# Side-chain replacements in a minibinder against a DUF600 family protein

The target is a DUF600 family protein from a Clostridiaceae bacterium.

Target sequence: MFDDQLLYTWATCELAGYRKGYITVKLDFKTNVLSWKDSNYWFNNFVRGLPKSQMKPLYDVISRFVEEYRDKSYETMETPQLYVWNVQVSDDNNNTLELSGYDTDSEIWQELVEAIEKAGHRDFKL

Starting binder: PVRVRVFGHPDLRVRIADFPNPEREGNRIFAIISLREKSGRERPYYLEVILDPDGSARAFLFPAN

The two are predicted to dock like this:
Amino acid sequence: MFDDQLLYTWATCELAGYRKGYITVKLDFKTNVLSWKDSNYWFNNFVRGLPKSQMKPLYDVISRFVEEYRDKSYETMETPQLYVWNVQVSDDNNNTLELSGYDTDSEIWQELVEAIEKAGHRDFKL
Amino acid sequence: PVRVRVFGHPDLRVRIADFPNPEREGNRIFAIISLREKSGRERPYYLEVILDPDGSARAFLFPAN
Repeated sequence: MFDDQLLYTWATCELAGYRKGYITVKLDFKTNVLSWKDSNYWFNNFVRGLPKSQMKPLYDVISRFVEEYRDKSYETMETPQLYVWNVQVSDDNNNTLELSGYDTDSEIWQELVEAIEKAGHRDFKL
Repeated sequence: PVRVRVFGHPDLRVRIADFPNPEREGNRIFAIISLREKSGRERPYYLEVILDPDGSARAFLFPAN
């Protein structure tokens, strides 16, 4: 645990693509554990403890992502969307917030992807 | 048939048996469904259900426009 005053104690970040499969990354900020599930490469799935130096940047970028998206709407998109993301966070009392969207081009989404790839040593893309 | 939760739509569950002409490719099942958005707009979606080796299923919706 890298901070005794965590707003979120766990998070899930998921990316899915039409006919491309999905990747789900789960993070436990109390135990500093990352789990990685890729539907296209089952034998490469893993659970790993991370140093605080890798978990802290993930926590920070996820927190900023949630603050940026918590009041946004995406139902006005007028074109086909072939990717969907889901980000879920929770506090220690299981008060959860689930966010989803179809835009994979935003700067904060790309920052989240980079942090996930750095921590997992895997491409977080389909 | 078991209802599968649709990610990004927390109140929506799907059963493949409810859809005409589902397409299956290995562990993936495809359908097209129409959903009413909060605005009242009806919109088509590609539905994809992925069956994991552990016996669980995941469902995803993609606006088809």

All structures and changes in binding described here are computed predictions, not measurements.

## p.Asp52Glu

Binder Asp52, on strand 3, pairs with target Lys37, hydrogen-bonds to Tyr22 and rests against Trp42. The p.Asp52Glu candidate is predicted to keep the affinity of the starting design, which remains the incumbent. Glutamate preserves the polar links but leaves Trp42, and binder Arg58 loses its hydrogen bonds, so extra reach seems to buy nothing.

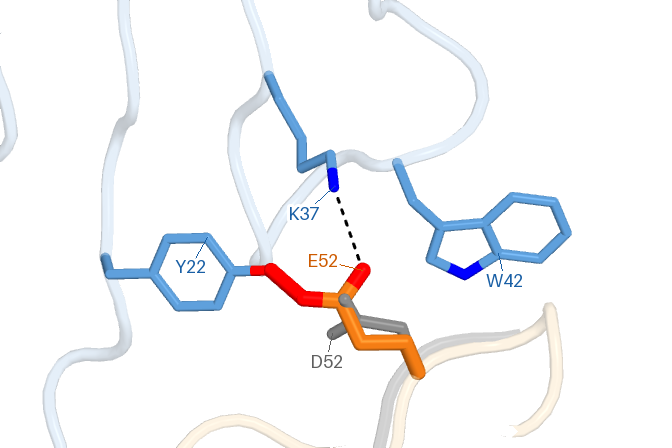
Binder p.Asp52Glu, old side chain gray and new orange, with target Tyr22, Lys37 and Trp42 in blue. Each close-up shows one of several predicted models, with close polar atoms joined by dashes; some don't hold up in repeat predictions, and the text doesn't count them.

## p.Pro53Arg and p.Arg58Lys

Binder loop residue Pro53 leans on target Trp42; Arg58, on binder strand 4, pairs with target Glu14 and hydrogen-bonds to Tyr22 and Thr24. With both replaced, predicted engagement is comparable to the incumbent's. Arg53 finds no stable partner, while Lys58 keeps the salt bridge and lies against Tyr22, which apparently suffices.

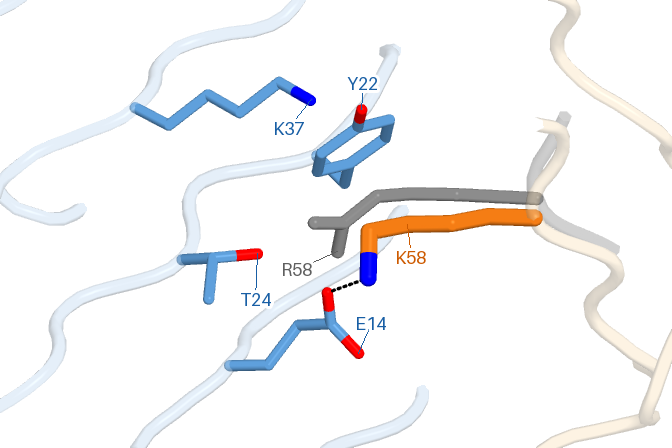
Binder p.Arg58Lys with target Glu14, Tyr22, Thr24 and Lys37.

## p.Phe30Glu and p.Arg43Leu

Phe30, on binder strand 2, covers target Tyr18 and Arg19; Arg43, on strand 3, hydrogen-bonds to the target's Met77 backbone. Replacing both brings no predicted gain or loss. Leu43 meets target Thr76, and Glu30 bonds to Tyr18 and takes Arg19 over from binder Glu23 and Glu25, plausibly an even trade.

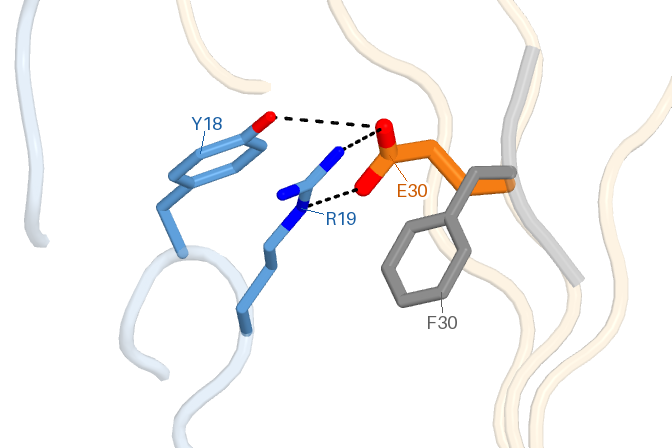
Binder p.Phe30Glu with target Tyr18 and Arg19.

## p.Phe30Tyr and p.Glu48Met

Like Phe30, binder Glu48 on strand 3 touches target Tyr18; it also hydrogen-bonds to the Arg19 backbone. The binder bearing both replacements outperforms the incumbent in the prediction and takes its place. Tyr30 keeps the old ring's partners, while Met48 lies across target Gly17, Tyr18 and Gly21. A flexible nonpolar chain probably suits this glycine-rich surface better than a carboxylate, though neither replacement is tested alone.

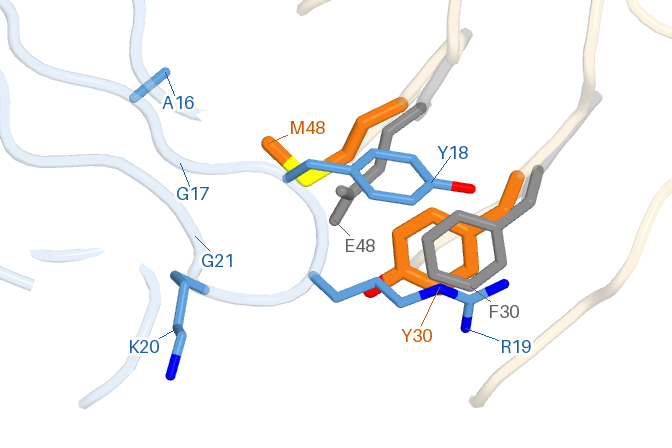
Binder p.Glu48Met and p.Phe30Tyr with target Ala16 through Gly21.

## p.Tyr30Lys and p.Arg58Met

Binder Tyr30 sits against target Tyr18 and Arg19, and binder Arg58 still pairs with target Glu14. This candidate is predicted to bind far more weakly than the incumbent. Lys30 brings positive charge near Arg19, which loses its salt bridge to binder Glu23, and Met58 cannot pair with Glu14. Either electrostatic penalty could contribute.

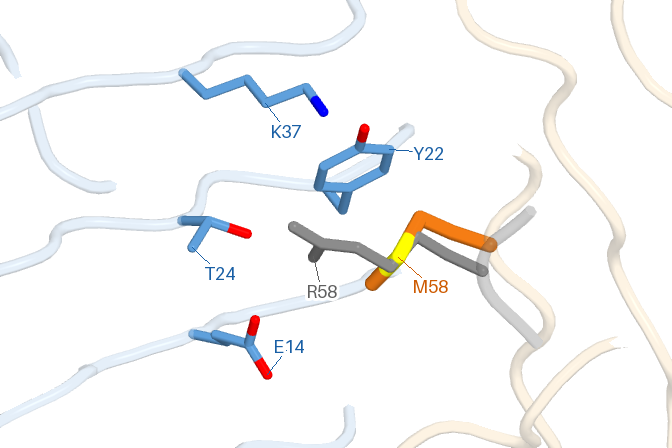
Binder p.Arg58Met with target Glu14, Tyr22, Thr24 and Lys37.

## p.Val6Ala and p.Phe7Pro

In the binder's N-terminal loop, Val6 has no lasting contact and Phe7 only grazes target Glu14, Asn86 and Ser100. The candidate is expected to gain affinity and becomes the incumbent. Pro7 nestles against target Tyr74, Ser100, Gly101 and Tyr102, Ala6 brushes that patch, and binder Arg3 pairs with target Glu98. Together, the replacements may let a less bulky, stiffer loop settle closer.

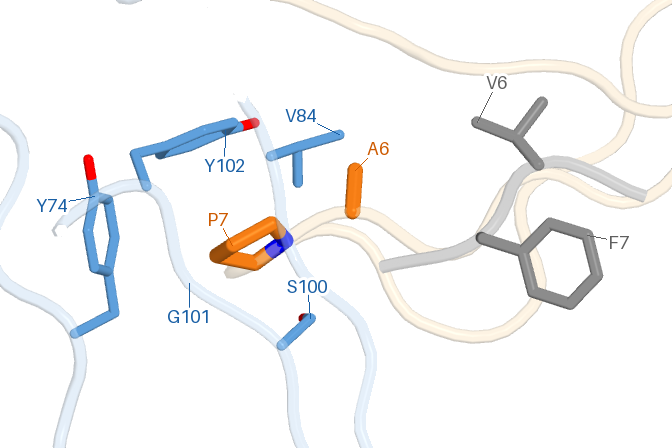
Binder p.Phe7Pro and p.Val6Ala, old binder superposed on the new pose, with target Tyr74, Val84 and Ser100 through Tyr102.

## p.Phe62Tyr

Phe62, on binder strand 4, lies between target segments Ala16 to Tyr18 and Leu82 to Val84. Adding a hydroxyl reduces predicted engagement relative to the incumbent. Yet Tyr62 retains those neighbours, reaches target Gln81 and hydrogen-bonds to the Ala16 backbone. The contacts do not explain the loss; the cost of burying a polar group might.

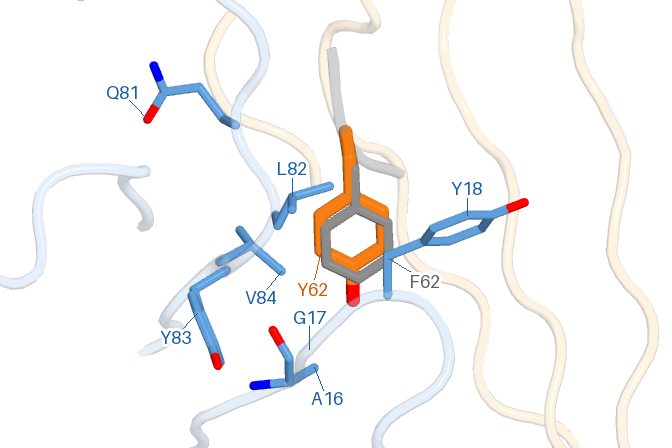
Binder p.Phe62Tyr with target Ala16 through Tyr18 and Gln81 through Val84.

## p.Arg41Asn

Arg41, on binder strand 3, forms a salt bridge with target Glu78. For asparagine, the prediction is no gain, no loss. Asn41 holds no target residue, suggesting that the bridge contributes little, as is common for solvent-exposed ion pairs.

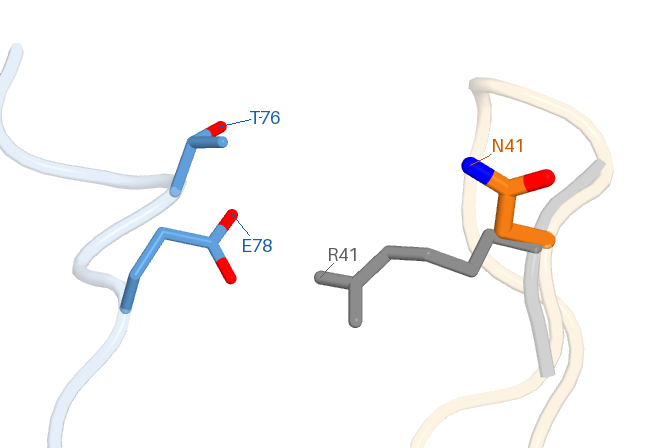
Binder p.Arg41Asn with target Thr76 and Glu78.

## p.Pro7Asn and p.Tyr30Asn

Binder Pro7 occupies the patch around target Gly101, while binder Tyr30 covers target Tyr18 and Arg19. The double asparagine candidate is predicted to underperform the incumbent. Asn30 keeps the same partners, but Asn7 merely skims target Asn86. Lost loop packing is a likely cause, although removing the ring at 30 may also count.

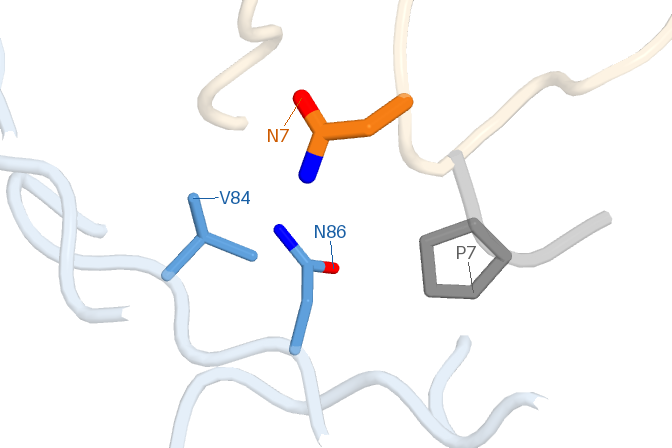
Binder p.Pro7Asn, old binder superposed on the new pose, with target Val84 and Asn86.

## p.Leu61Ala

Leu61, on binder strand 4, makes only glancing contact with target Val84 and Tyr102. The alanine candidate is computed to bind more strongly and is carried forward. Its backbone at 61 hydrogen-bonds to Tyr102, while binder Pro7 reaches Val84 and binder Phe62 reaches target Gln81. Trimming an underused side chain probably lets the strand seat better.

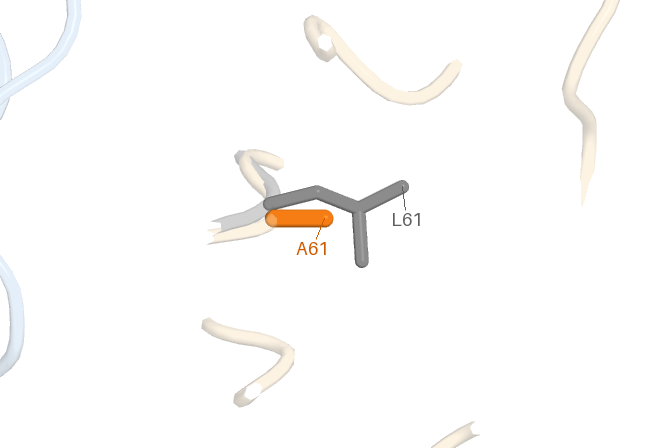
Binder p.Leu61Ala, with no target residue near enough to draw.

## p.Met48Arg and p.Pro53Leu

Binder Met48 spans target Gly17, Tyr18 and Gly21, and binder Pro53 touches target Trp42. With both replaced, modelled engagement falls far below the incumbent's. Leu53 still meets Trp42. Arg48 hydrogen-bonds to Tyr18 but leaves the glycines and approaches target Arg19, while binder Tyr30 loses its packing. Repulsion seems the likeliest reason, though the pair is not separated.

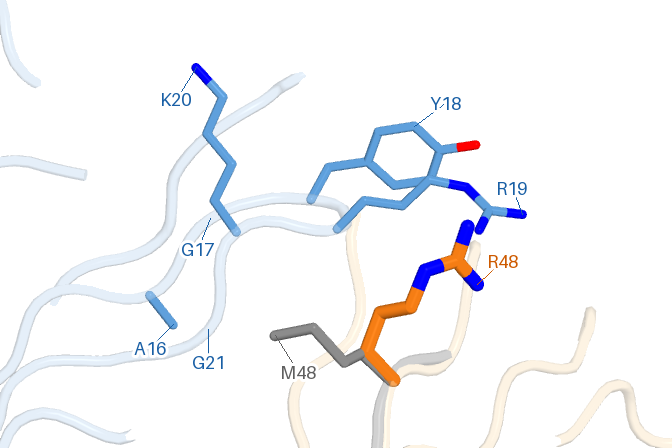
Binder p.Met48Arg with target Ala16 through Gly21.

## p.Leu51Glu and p.Pro53Glu

Leu51, on binder strand 3, just brushes target Trp42, against which binder Pro53 rests. Two glutamates give neither a predicted gain nor a loss. Both only graze the indole, and binder Asp52 loses its hydrogen bond to target Tyr22, so this edge appears forgiving.

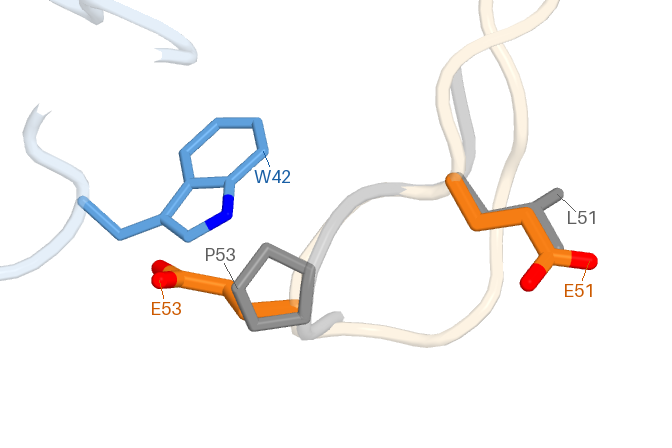
Binder p.Pro53Glu and p.Leu51Glu with target Trp42.

## p.Glu23Gln and p.Tyr30Lys

Glu23, on binder strand 1, pairs with target Arg19, which binder Tyr30 also contacts. The binder bearing both replacements underperforms the incumbent in the model. Gln23 disengages, and Lys30 stays on target Tyr18 with its charge near Arg19. Exchanging attraction for repulsion plausibly outweighs the new backbone hydrogen bonds made by binder Arg28.

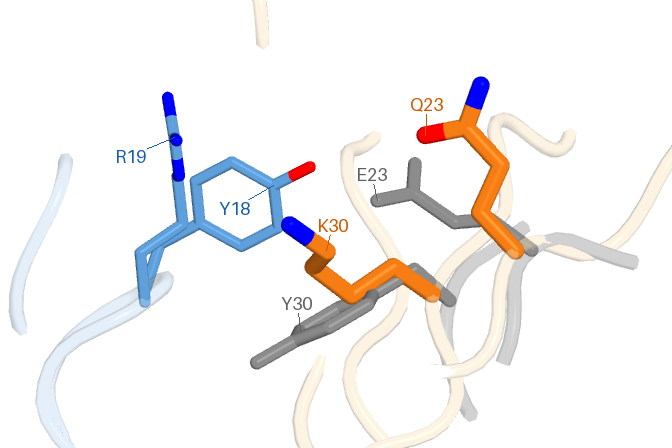
Binder p.Tyr30Lys and p.Glu23Gln with target Tyr18 and Arg19.

## p.Tyr46Phe and p.Arg58Lys

Tyr46, on binder strand 3, abuts target Tyr18; binder Arg58 pairs with target Glu14, close to Lys26 and Lys37. This candidate is expected to keep the incumbent's affinity. Phe46 stays against Tyr18 and Lys58 maintains the salt bridge, so conserving ring and charge seems sufficient.

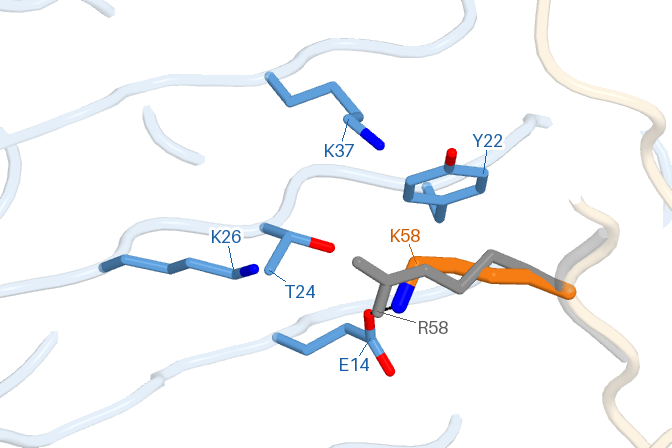
Binder p.Arg58Lys with target Glu14, Tyr22, Thr24, Lys26 and Lys37.

## p.Ile50Tyr and p.Asp52Asn

Ile50, on binder strand 3, contacts target Gly21, Tyr22, Ser39 and Trp42, and binder Asp52 pairs with target Lys37. After both replacements, predicted engagement is comparable to the incumbent's. Tyr50 leaves Trp42 but hydrogen-bonds to the Gly21 backbone; Asn52 keeps the bond to Tyr22 without the salt bridge. These changes may cancel, or each may be small.

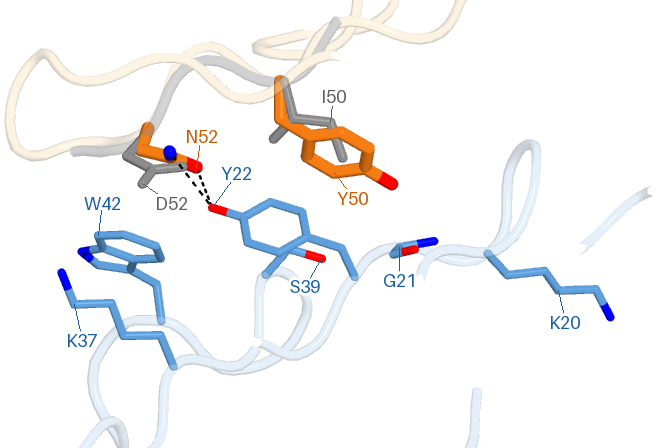
Binder p.Ile50Tyr and p.Asp52Asn with target Gly21, Tyr22, Lys37, Ser39 and Trp42.

## p.Tyr46Phe

Binder Tyr46, against target Tyr18, now loses its hydroxyl with no accompanying replacement. The prediction shows no real gain or loss, and the incumbent stays. Phe46 touches target Tyr18 and Leu82, suggesting that the hydroxyl is dispensable.

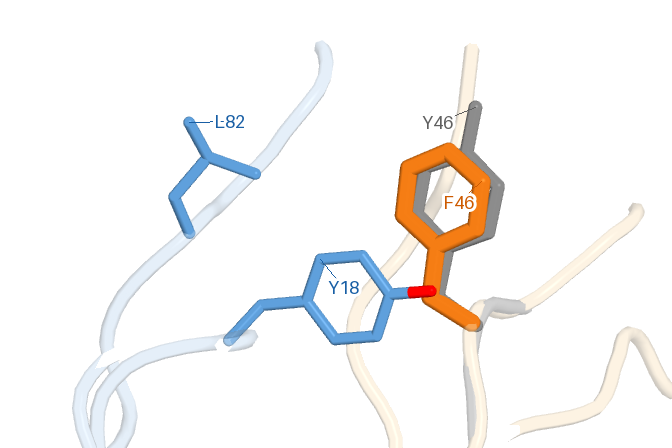
Binder p.Tyr46Phe with target Tyr18 and Leu82.

## What this target wants from a binder

The best design combines p.Val6Ala, p.Phe7Pro, p.Phe30Tyr, p.Glu48Met and p.Leu61Ala. It is predicted to bind far better than the start, with a confidently modelled interface.

Final binder: PVRVRAPGHPDLRVRIADFPNPEREGNRIYAIISLREKSGRERPYYLMVILDPDGSARAFAFPAN

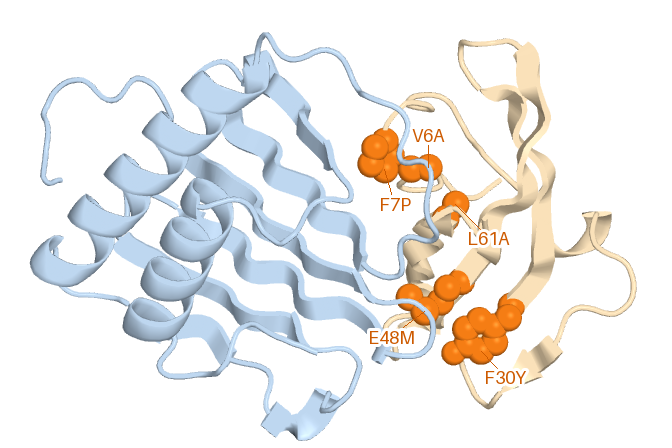
The whole final complex, target pale blue and binder pale orange, with side chains that differ from the start as orange spheres.

The predictions favor nonpolar and aromatic cover over target Ala16 to Tyr22, supplied by binder Tyr30, Met48, Ile50, Phe60, Phe62 and either tyrosine or phenylalanine at 46. Near target Tyr102 they favor compact residues: binder Ala6 with Pro7, and Ala61, whose backbone, like that of binder Pro63, hydrogen-bonds to the target.

They also favor arginine or lysine at binder 58, facing target Glu14, and an acidic binder residue such as Glu23 near target Arg19. Binder positions 41, 43 and 50 to 53 appear more tolerant. The predictions argue against tyrosine at binder 62, asparagines at 7 and 30 together, and above all positive charge at 30 or 48: every candidate placing it there, beside target Arg19, fares worse, though always in company with a second replacement.